# Mutating a nanobody against an Actinomycetes carrier domain

The target is a carrier domain-containing protein from Actinomycetes.

Target sequence: MGTMTDDIGELMSVVAHTMGDVLLRAPLAPTEDFFDCGGDSMRAVEVLSRLIERYEPVGEEAVERLRSELLTVIFDDASPAALASVIVDHSGIEVET

Starting nanobody, numbered sequentially rather than by an antibody scheme: QVQLQESGGGLVQPGSSLRLSCAASGFTFDYYSMHWVRQAPGKGPEWVSSINADGDSTNYATSVKGRFSISRDNPSKTLYLQMNSLRPEDSAVYYCAAVIDPEYAGEGDGGLYRGQGTQVTVSS

Computed backbone of the complex, before any changes:
Amino acid sequence: MGTMTDDIGELMSVVAHTMGDVLLRAPLAPTEDFFDCGGDSMRAVEVLSRLIERYEPVGEEAVERLRSELLTVIFDDASPAALASVIVDHSGIEVET
Amino acid sequence: QVQLQESGGGLVQPGSSLRLSCAASGFTFDYYSMHWVRQAPGKGPEWVSSINADGDSTNYATSVKGRFSISRDNPSKTLYLQMNSLRPEDSAVYYCAAVIDPEYAGEGDGGLYRGQGTQVTVSS
Repeated sequence: MGTMTDDIGELMSVVAHTMGDVLLRAPLAPTEDFFDCGGDSMRAVEVLSRLIERYEPVGEEAVERLRSELLTVIFDDASPAALASVIVDHSGIEVET
Repeated sequence: QVQLQESGGGLVQPGSSLRLSCAASGFTFDYYSMHWVRQAPGKGPEWVSSINADGDSTNYATSVKGRFSISRDNPSKTLYLQMNSLRPEDSAVYYCAAVIDPEYAGEGDGGLYRGQGTQVTVSS
């Protein structure tokens, strides 16, 4: 566990809101599992797509690496905290709109 | 009924090669990107490699790049992982996973599938 800035807190909030939006409900708590909250595999893919678009790294290889890392953790822990941690580990990723 | 069945694991010595296979059934294989993920005892899952639905784009984790090669044969609905120069730290259960390509979303049966895994043990 490292010392984290407000960036990790904002990432968790973005993931939580994205999950809530996809499920048509309020944002998930940081440790709530998406599938325990009524999520299914297609909605999980939608969440990943939105997060990748928002935090799109430079280059197609880097995008696929981020997608693969998010996918990998979601099989184990599909919480906002877990996904935010993966996004932080790809530091240097900028939000593009 | 969707199935992903890994095979080809075993106990080998460091420096050896193994070829893993993943046989898919019950879904349209051609619509899915395919992934290898591994998990050692007491550790979280680790992404190893991925290949897009058409098979023309591959990606590897830094720890395996240059040693492992992913491929797929869409007619036979089979995914492969060629593992060369195996090391003790490669020991894990290896899972194949399928993720619906966004281009085909809505046409597939589901978004995500994972197999039951095959054990690879590299003894020192």

All structures and binding outcomes here are computed predictions, not laboratory measurements.

## 1. Positions 50, 100 and 111

The binder gets glycine in place of Ser50, valine in place of Ile100 and arginine in place of Gly111. Ser50 hydrogen-bonds to target Ser68, Ile100 rests against target Met42 and Val45, and Gly111's backbone bonds to target Ser41.

This variant is predicted to fall far short of the starting design. It has no reliable docking position, so the cause is unclear.

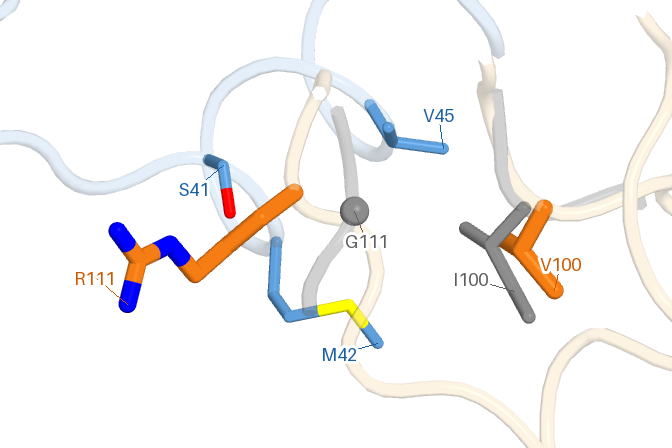
Valine in place of Ile100 and arginine in place of Gly111, overlaid on the earlier pose, with old side chains gray, new ones orange and target Ser41, Met42 and Val45 blue. Here and below, any dashes link polar atoms that lie close in one sampled model; the text goes by what most predictions agree on, which may be fewer bonds.

## 2. Positions 50, 99 and 113

Next come leucine in place of Ser50, tryptophan in place of Val99 and leucine in place of Tyr113. The originals meet target Ser68, Leu71 and, faintly, Phe75, respectively.

The model expects binding to fall sharply and finds no convincing complex. Tryptophan may be too bulky beside target Leu71.

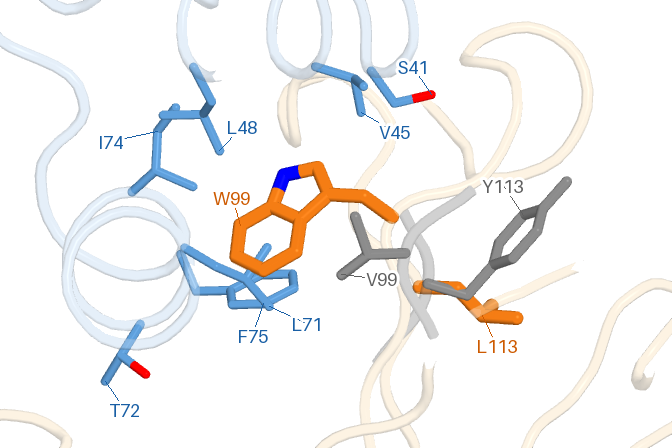
Tryptophan in place of Val99 and leucine in place of Tyr113, overlaid on the earlier pose near target Leu71 and Phe75.

## 3. Positions 57, 99 and 102

This variant has glycine in place of Ser57, leucine in place of Val99 and glutamate in place of Pro102. Ser57 has no lasting contact, Val99 meets target Leu71, and Pro102 grazes target Arg67.

Swapping these in gives a stronger predicted binder, which becomes the current lead. Leu99 reaches both target Leu71 and Arg67, while the other two add no contacts. Leucine's extra length is the likeliest contributor, though it is not tested alone.

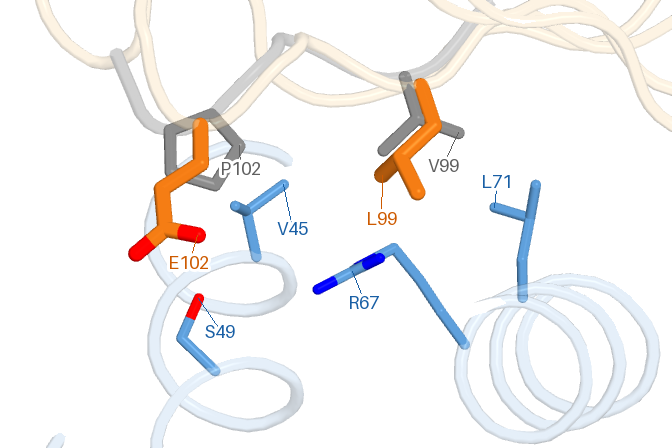
Leucine in place of Val99 and glutamate in place of Pro102, with target Arg67 and Leu71.

## 4. Positions 106, 111 and 113

Here we have serine in place of Gly106, arginine in place of Gly111 and tryptophan in place of Tyr113. Gly111 bonds to target Ser41; the others brush target Met42 and Phase-independent Phe75.

Predicted binding gets much worse, with no dependable pose. Binder position 111 may lack room for a side chain.

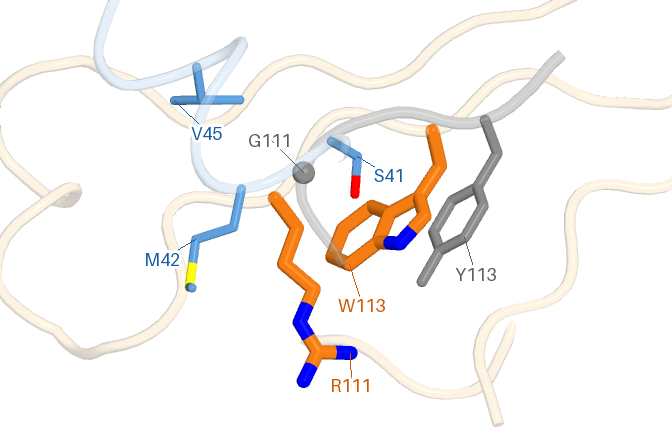
Arginine in place of Gly111 and tryptophan in place of Tyr113, with target Ser41, Met42 and Val45.

## 5. Positions 35 and 106

The mutations are tryptophan in place of His35, which leans on target Leu71, and valine in place of Gly106, which skims target Met42.

In the model, this binder underperforms the current lead. Trp35 adds contact with target Ser68 and Leu99 with target Val45, but Ala97 loses target Phe75. The larger ring may disturb neighbouring packing.

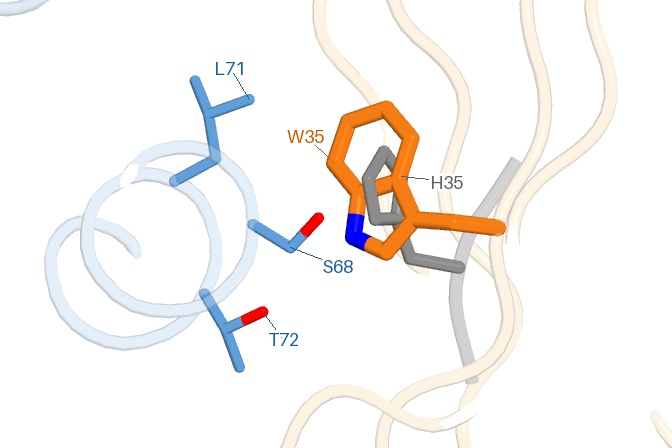
Tryptophan in place of His35, with target Ser68, Leu71 and Thr72.

## 6. Positions 50, 97 and 112

The binder takes asparagine in place of Ser50, tyrosine in place of Ala97 and methionine in place of Leu112. Ser50 now only grazes target Ser68. The others share target Phe75, and Leu112 also meets target Ser41 and Leu71.

For these mutations, expected binding drops steeply. No trustworthy pose emerges; tyrosine may crowd a space that fits alanine.

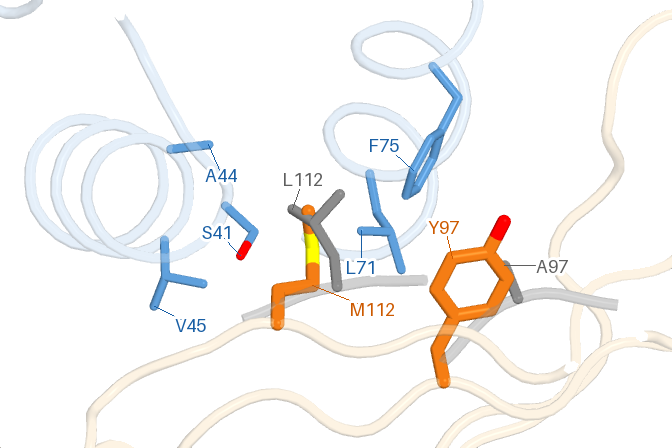
Methionine in place of Leu112 and tyrosine in place of Ala97, with target Leu71 and Phe75.

## 7. Positions 50, 112 and 113

This time it is arginine in place of both Ser50 and Leu112, and phenylalanine in place of Tyr113. Leu112 sits against target Ser41, Leu71 and Phe75; the others make only glancing contact.

The swap leaves a far weaker predicted binder, docked differently. Arg112 forms a salt bridge with target Asp33 and hydrogen-bonds to the target backbone from Ile74 to Asp76. These polar links apparently cannot replace the original hydrophobic fit.

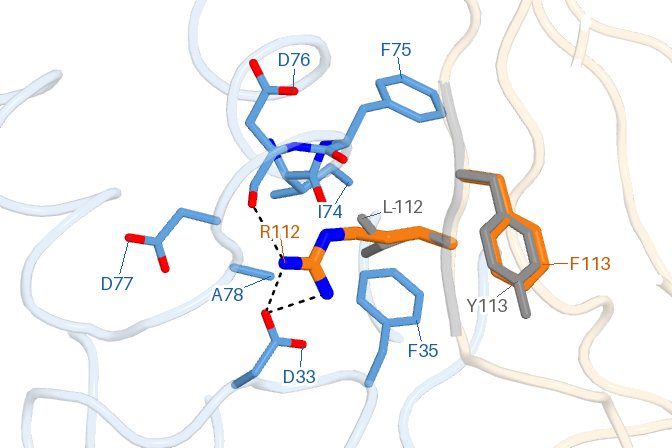
Arginine in place of Leu112 and phenylalanine in place of Tyr113, with the old binder overlaid on the new pose near target Asp33 and Phe75.

## 8. Positions 97, 106 and 110

This variant carries valine in place of Ala97, serine in place of Gly106 and methionine in place of Gly110. Ala97 contacts target Phe75, and both glycines brush target Met42.

Modelled binding gets worse. Val97 adds target Leu71 and binder Trp47 gains a hydrogen bond to target Ser68, so the contacts do not explain the decline.

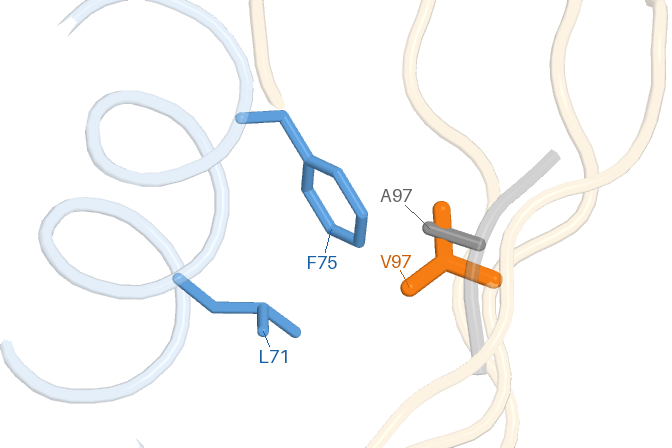
Valine in place of Ala97, with target Leu71 and Phe75.

## 9. Positions 105 and 108

The binder's CDR3 loop receives tyrosine in place of Ala105 and glutamate in place of Gly108. Neither original touches the target consistently.

This binder is predicted to outperform the current lead, and replaces it. Tyr105 reaches target Val45, while Glu108 stays unengaged. The ring's packing may outweigh two losses: Ala97's contact with target Phe75 and Gly111's bond to target Ser41.

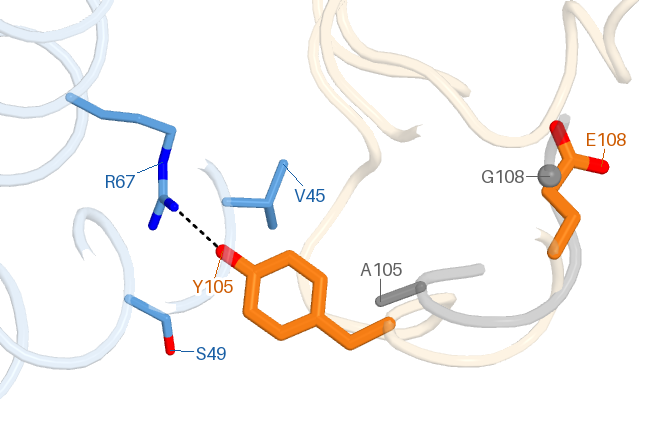
Tyrosine in place of Ala105 and glutamate in place of Gly108, with target Val45 and Ser49.

## 10. Positions 59, 111 and 113

Next are serine in place of Asn59, aspartate in place of Gly111 and arginine in place of Tyr113. Asn59 skims target Glu61 and Glu64, Gly111 target Ser41 and Val45, and Tyr113 target Phe75.

The model expects binding to plunge and cannot place the binder reliably. New charges beside hydrophobic surface may be costly.

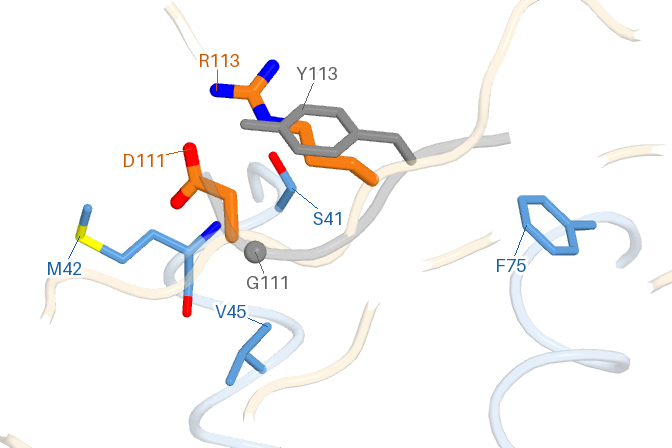
Aspartate in place of Gly111 and arginine in place of Tyr113, with target Ser41, Val45 and Phe75.

## 11. Positions 54, 103 and 110

The mutations are lysine in place of Asp54, aspartate in place of Glu103 and serine in place of Gly110. Only Gly110 touches the target, lightly, at Ser41, Met42 and Val45.

Swapping them in strengthens predicted binding, making this the current lead. Ser110 merely grazes target Met42, but Ala97 gains target Leu71, and Leu112 gains target Ala44 and a backbone hydrogen bond to target Ser41. The benefit may come indirectly, through loop shape.

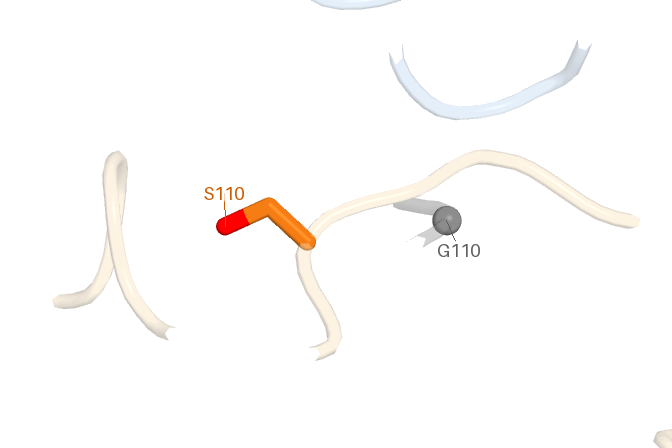
Serine in place of Gly110, with the old binder overlaid on the new pose.

## 12. Positions 35, 108 and 113

Here we have tryptophan in place of His35, lysine in place of Glu108 and methionine in place of Tyr113. His35 hydrogen-bonds to target Ser68 and meets target Leu71; the others make little or no contact.

Computed binding gets much worse, and the pose shifts. Trp35 keeps the packing without the hydrogen bond, while binder Ser33 and Leu99 lose target Arg67. Bulk at position 35 again looks disruptive.

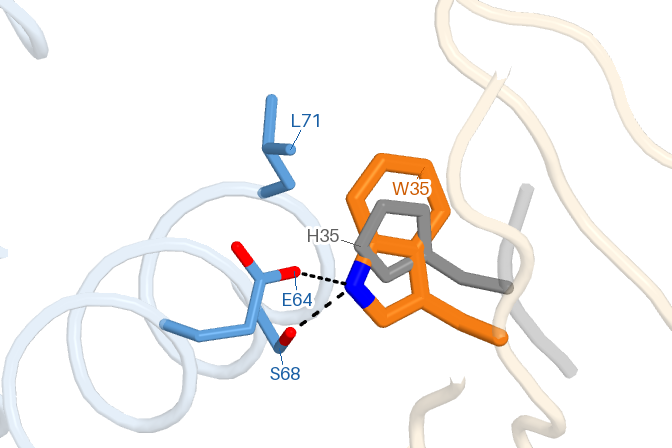
Tryptophan in place of His35, with target Glu64, Ser68 and Leu71.

## 13. Positions 35, 102 and 110

The binder gets leucine in place of His35, aspartate in place of Glu102 and isoleucine in place of Ser110. His35 bonds to target Ser68, Glu102 lies near the like-charged target Glu64, and Ser110 brushes target Met42.

This variant is predicted to trail the current lead. The charge conflict disappears, but leucine cannot supply histidine's hydrogen bond, and binder Ser33 and Ile100 lose theirs to target Arg67. Those losses probably dominate.

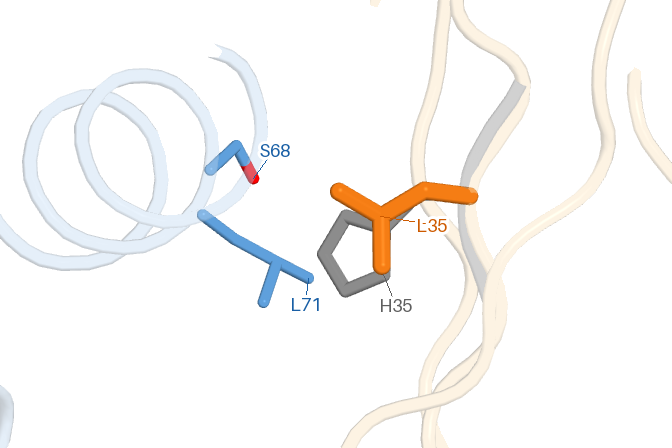
Leucine in place of His35, with target Ser68 and Leu71.

## 14. Positions 99 and 105

This variant has tyrosine in place of Leu99 and phenylalanine in place of Tyr105. Leu99 contacts target Arg67 and Leu71. Tyr105 now lies on target Val45 and Ser49 and hydrogen-bonds to target Glu46.

For this pair, the model expects a large fall in binding. Phe105, lacking the hydroxyl, keeps only target Val45. Tyr99 adds target Val45 and Leu48 but may crowd the site, since binder Ser33 and Ile100 lose their bonds to target Arg67.

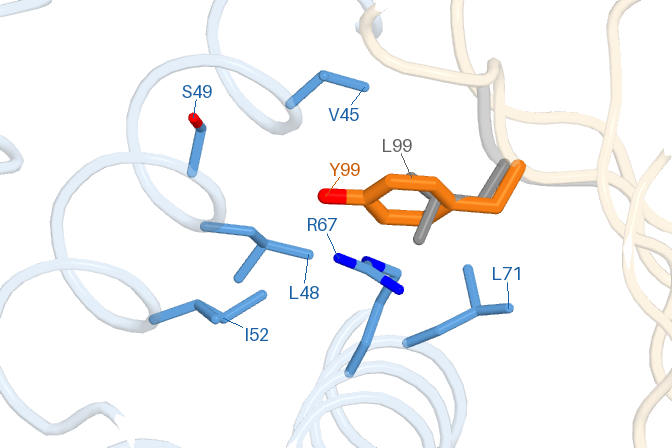
Tyrosine in place of Leu99, with target Val45, Leu48, Arg67 and Leu71.

## 15. Positions 35, 99 and 112

Now come lysine in place of His35, glutamine in place of Leu99 and threonine in place of Leu112. All three originals press against target Leu71.

The exchange leaves a far weaker predicted binder with no credible pose. These polar replacements probably suit the hydrophobic patch poorly.

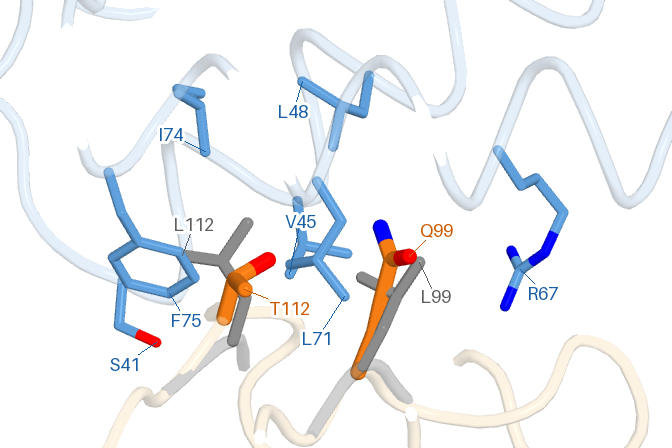
Threonine in place of Leu112 and glutamine in place of Leu99, overlaid on the earlier pose near target Val45, Leu71 and Phe75.

## 16. Positions 98, 105 and 112

The binder takes methionine in place of Ala98, valine in place of Tyr105 and phenylalanine in place of Leu112. Ala98 grazes target Leu71, Tyr105 bonds to target Glu46, and Leu112 nestles among target Ala44, Val45, Leu71, Ile74 and Phe75.

Predicted binding gets far worse, and the docking is uncertain. All the replacements are hydrophobic, suggesting that shape matters too.

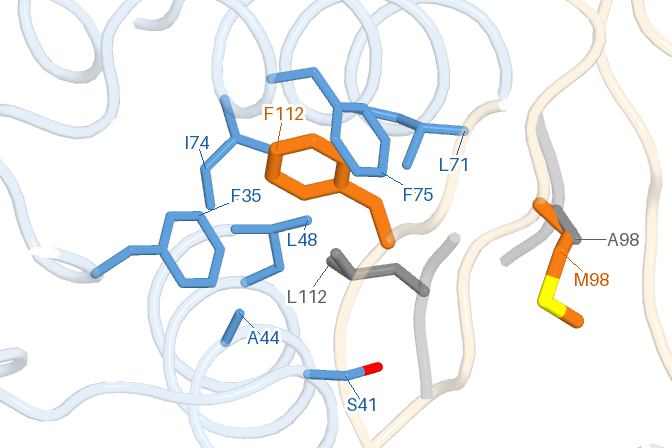
Phenylalanine in place of Leu112 and methionine in place of Ala98, overlaid on the earlier pose near target Ala44, Leu71 and Ile74.

## 17. Positions 102, 105 and 111

The mutations are phenylalanine in place of Glu102, arginine in place of Tyr105 and threonine in place of Gly111. Glu102 neighbours target Glu64, Tyr105 covers target Val45 and Ser49, and Gly111 skims target Ser41 and Val45.

This binder falls far below the current lead in predicted binding, with no reliable pose. Losing tyrosine's ring or glycine's compactness could each contribute.

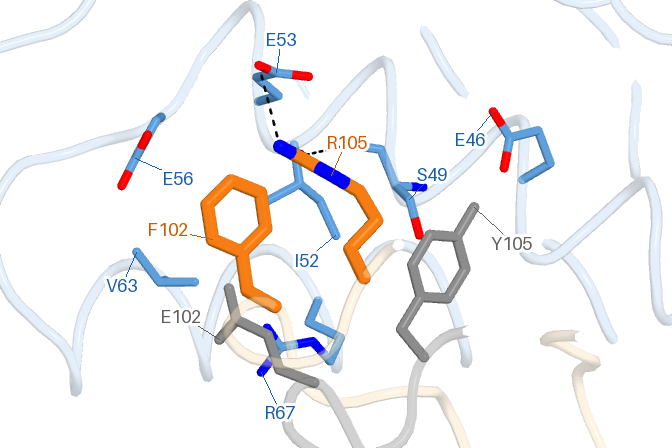
Arginine in place of Tyr105 and phenylalanine in place of Glu102, with target Glu46, Ser49 and Arg67.

## 18. Positions 112 and 113

Here it is histidine in place of Leu112 and asparagine in place of Tyr113. Leu112 occupies the patch around target Leu71, while Tyr113 brushes target Ser41 and Phe75.

The model expects binding to drop sharply and offers no convincing complex. A polar ring likely substitutes poorly for leucine, though the two mutations cannot be separated.

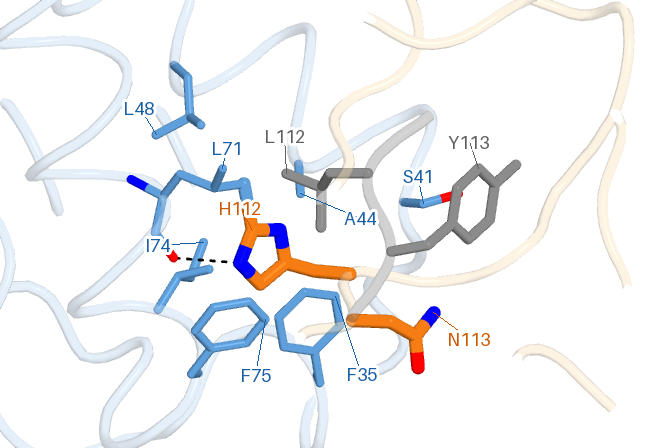
Histidine in place of Leu112 and asparagine in place of Tyr113, with target Ser41, Leu71 and Phe75.

## What this target wants from a binder

The best design is variant 11, predicted to bind far better than the start. It combines the mutations of variants 3, 9 and 11: Lys54, Gly57, Leu99, Glu102, Asp103, Tyr105, Glu108 and Ser110.

Final sequence: QVQLQESGGGLVQPGSSLRLSCAASGFTFDYYSMHWVRQAPGKGPEWVSSINAKGDGTNYATSVKGRFSISRDNPSKTLYLQMNSLRPEDSAVYYCAALIDEDYYGEEDSGLYRGQGTQVTVSS

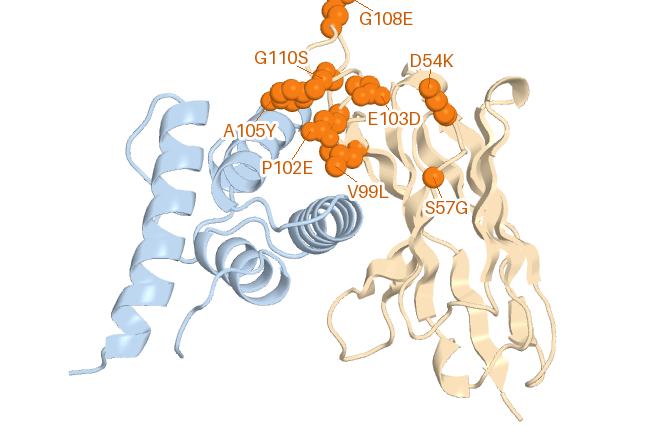
The final complex, with the target pale blue, the binder pale orange and mutated side chains as orange spheres.

The predictions favor moderately sized hydrophobic side chains against the target's helices. Binder Leu99 and Leu112, with the small Ala97, gather around target Leu71. The framework extends this surface: Val37, Pro45 and Trp47 meet target Thr72, and Arg114 lies against target Phe75.

They also favor well-placed hydrogen bonds. Binder His35 pairs with target Ser68, Tyr105 with target Glu46, and Ser33 and the Ile100 backbone with target Arg67.

The changes to avoid, according to the model, are large aromatics at binder positions 35 and 99, polar replacements for Leu99 or Leu112, and extra bulk at 97. Keeping Ser50, Gly111 and Tyr113 also looks prudent, since every variant altering them has much weaker predicted binding. Because mutations always come in groups here, each single-position preference remains an inference.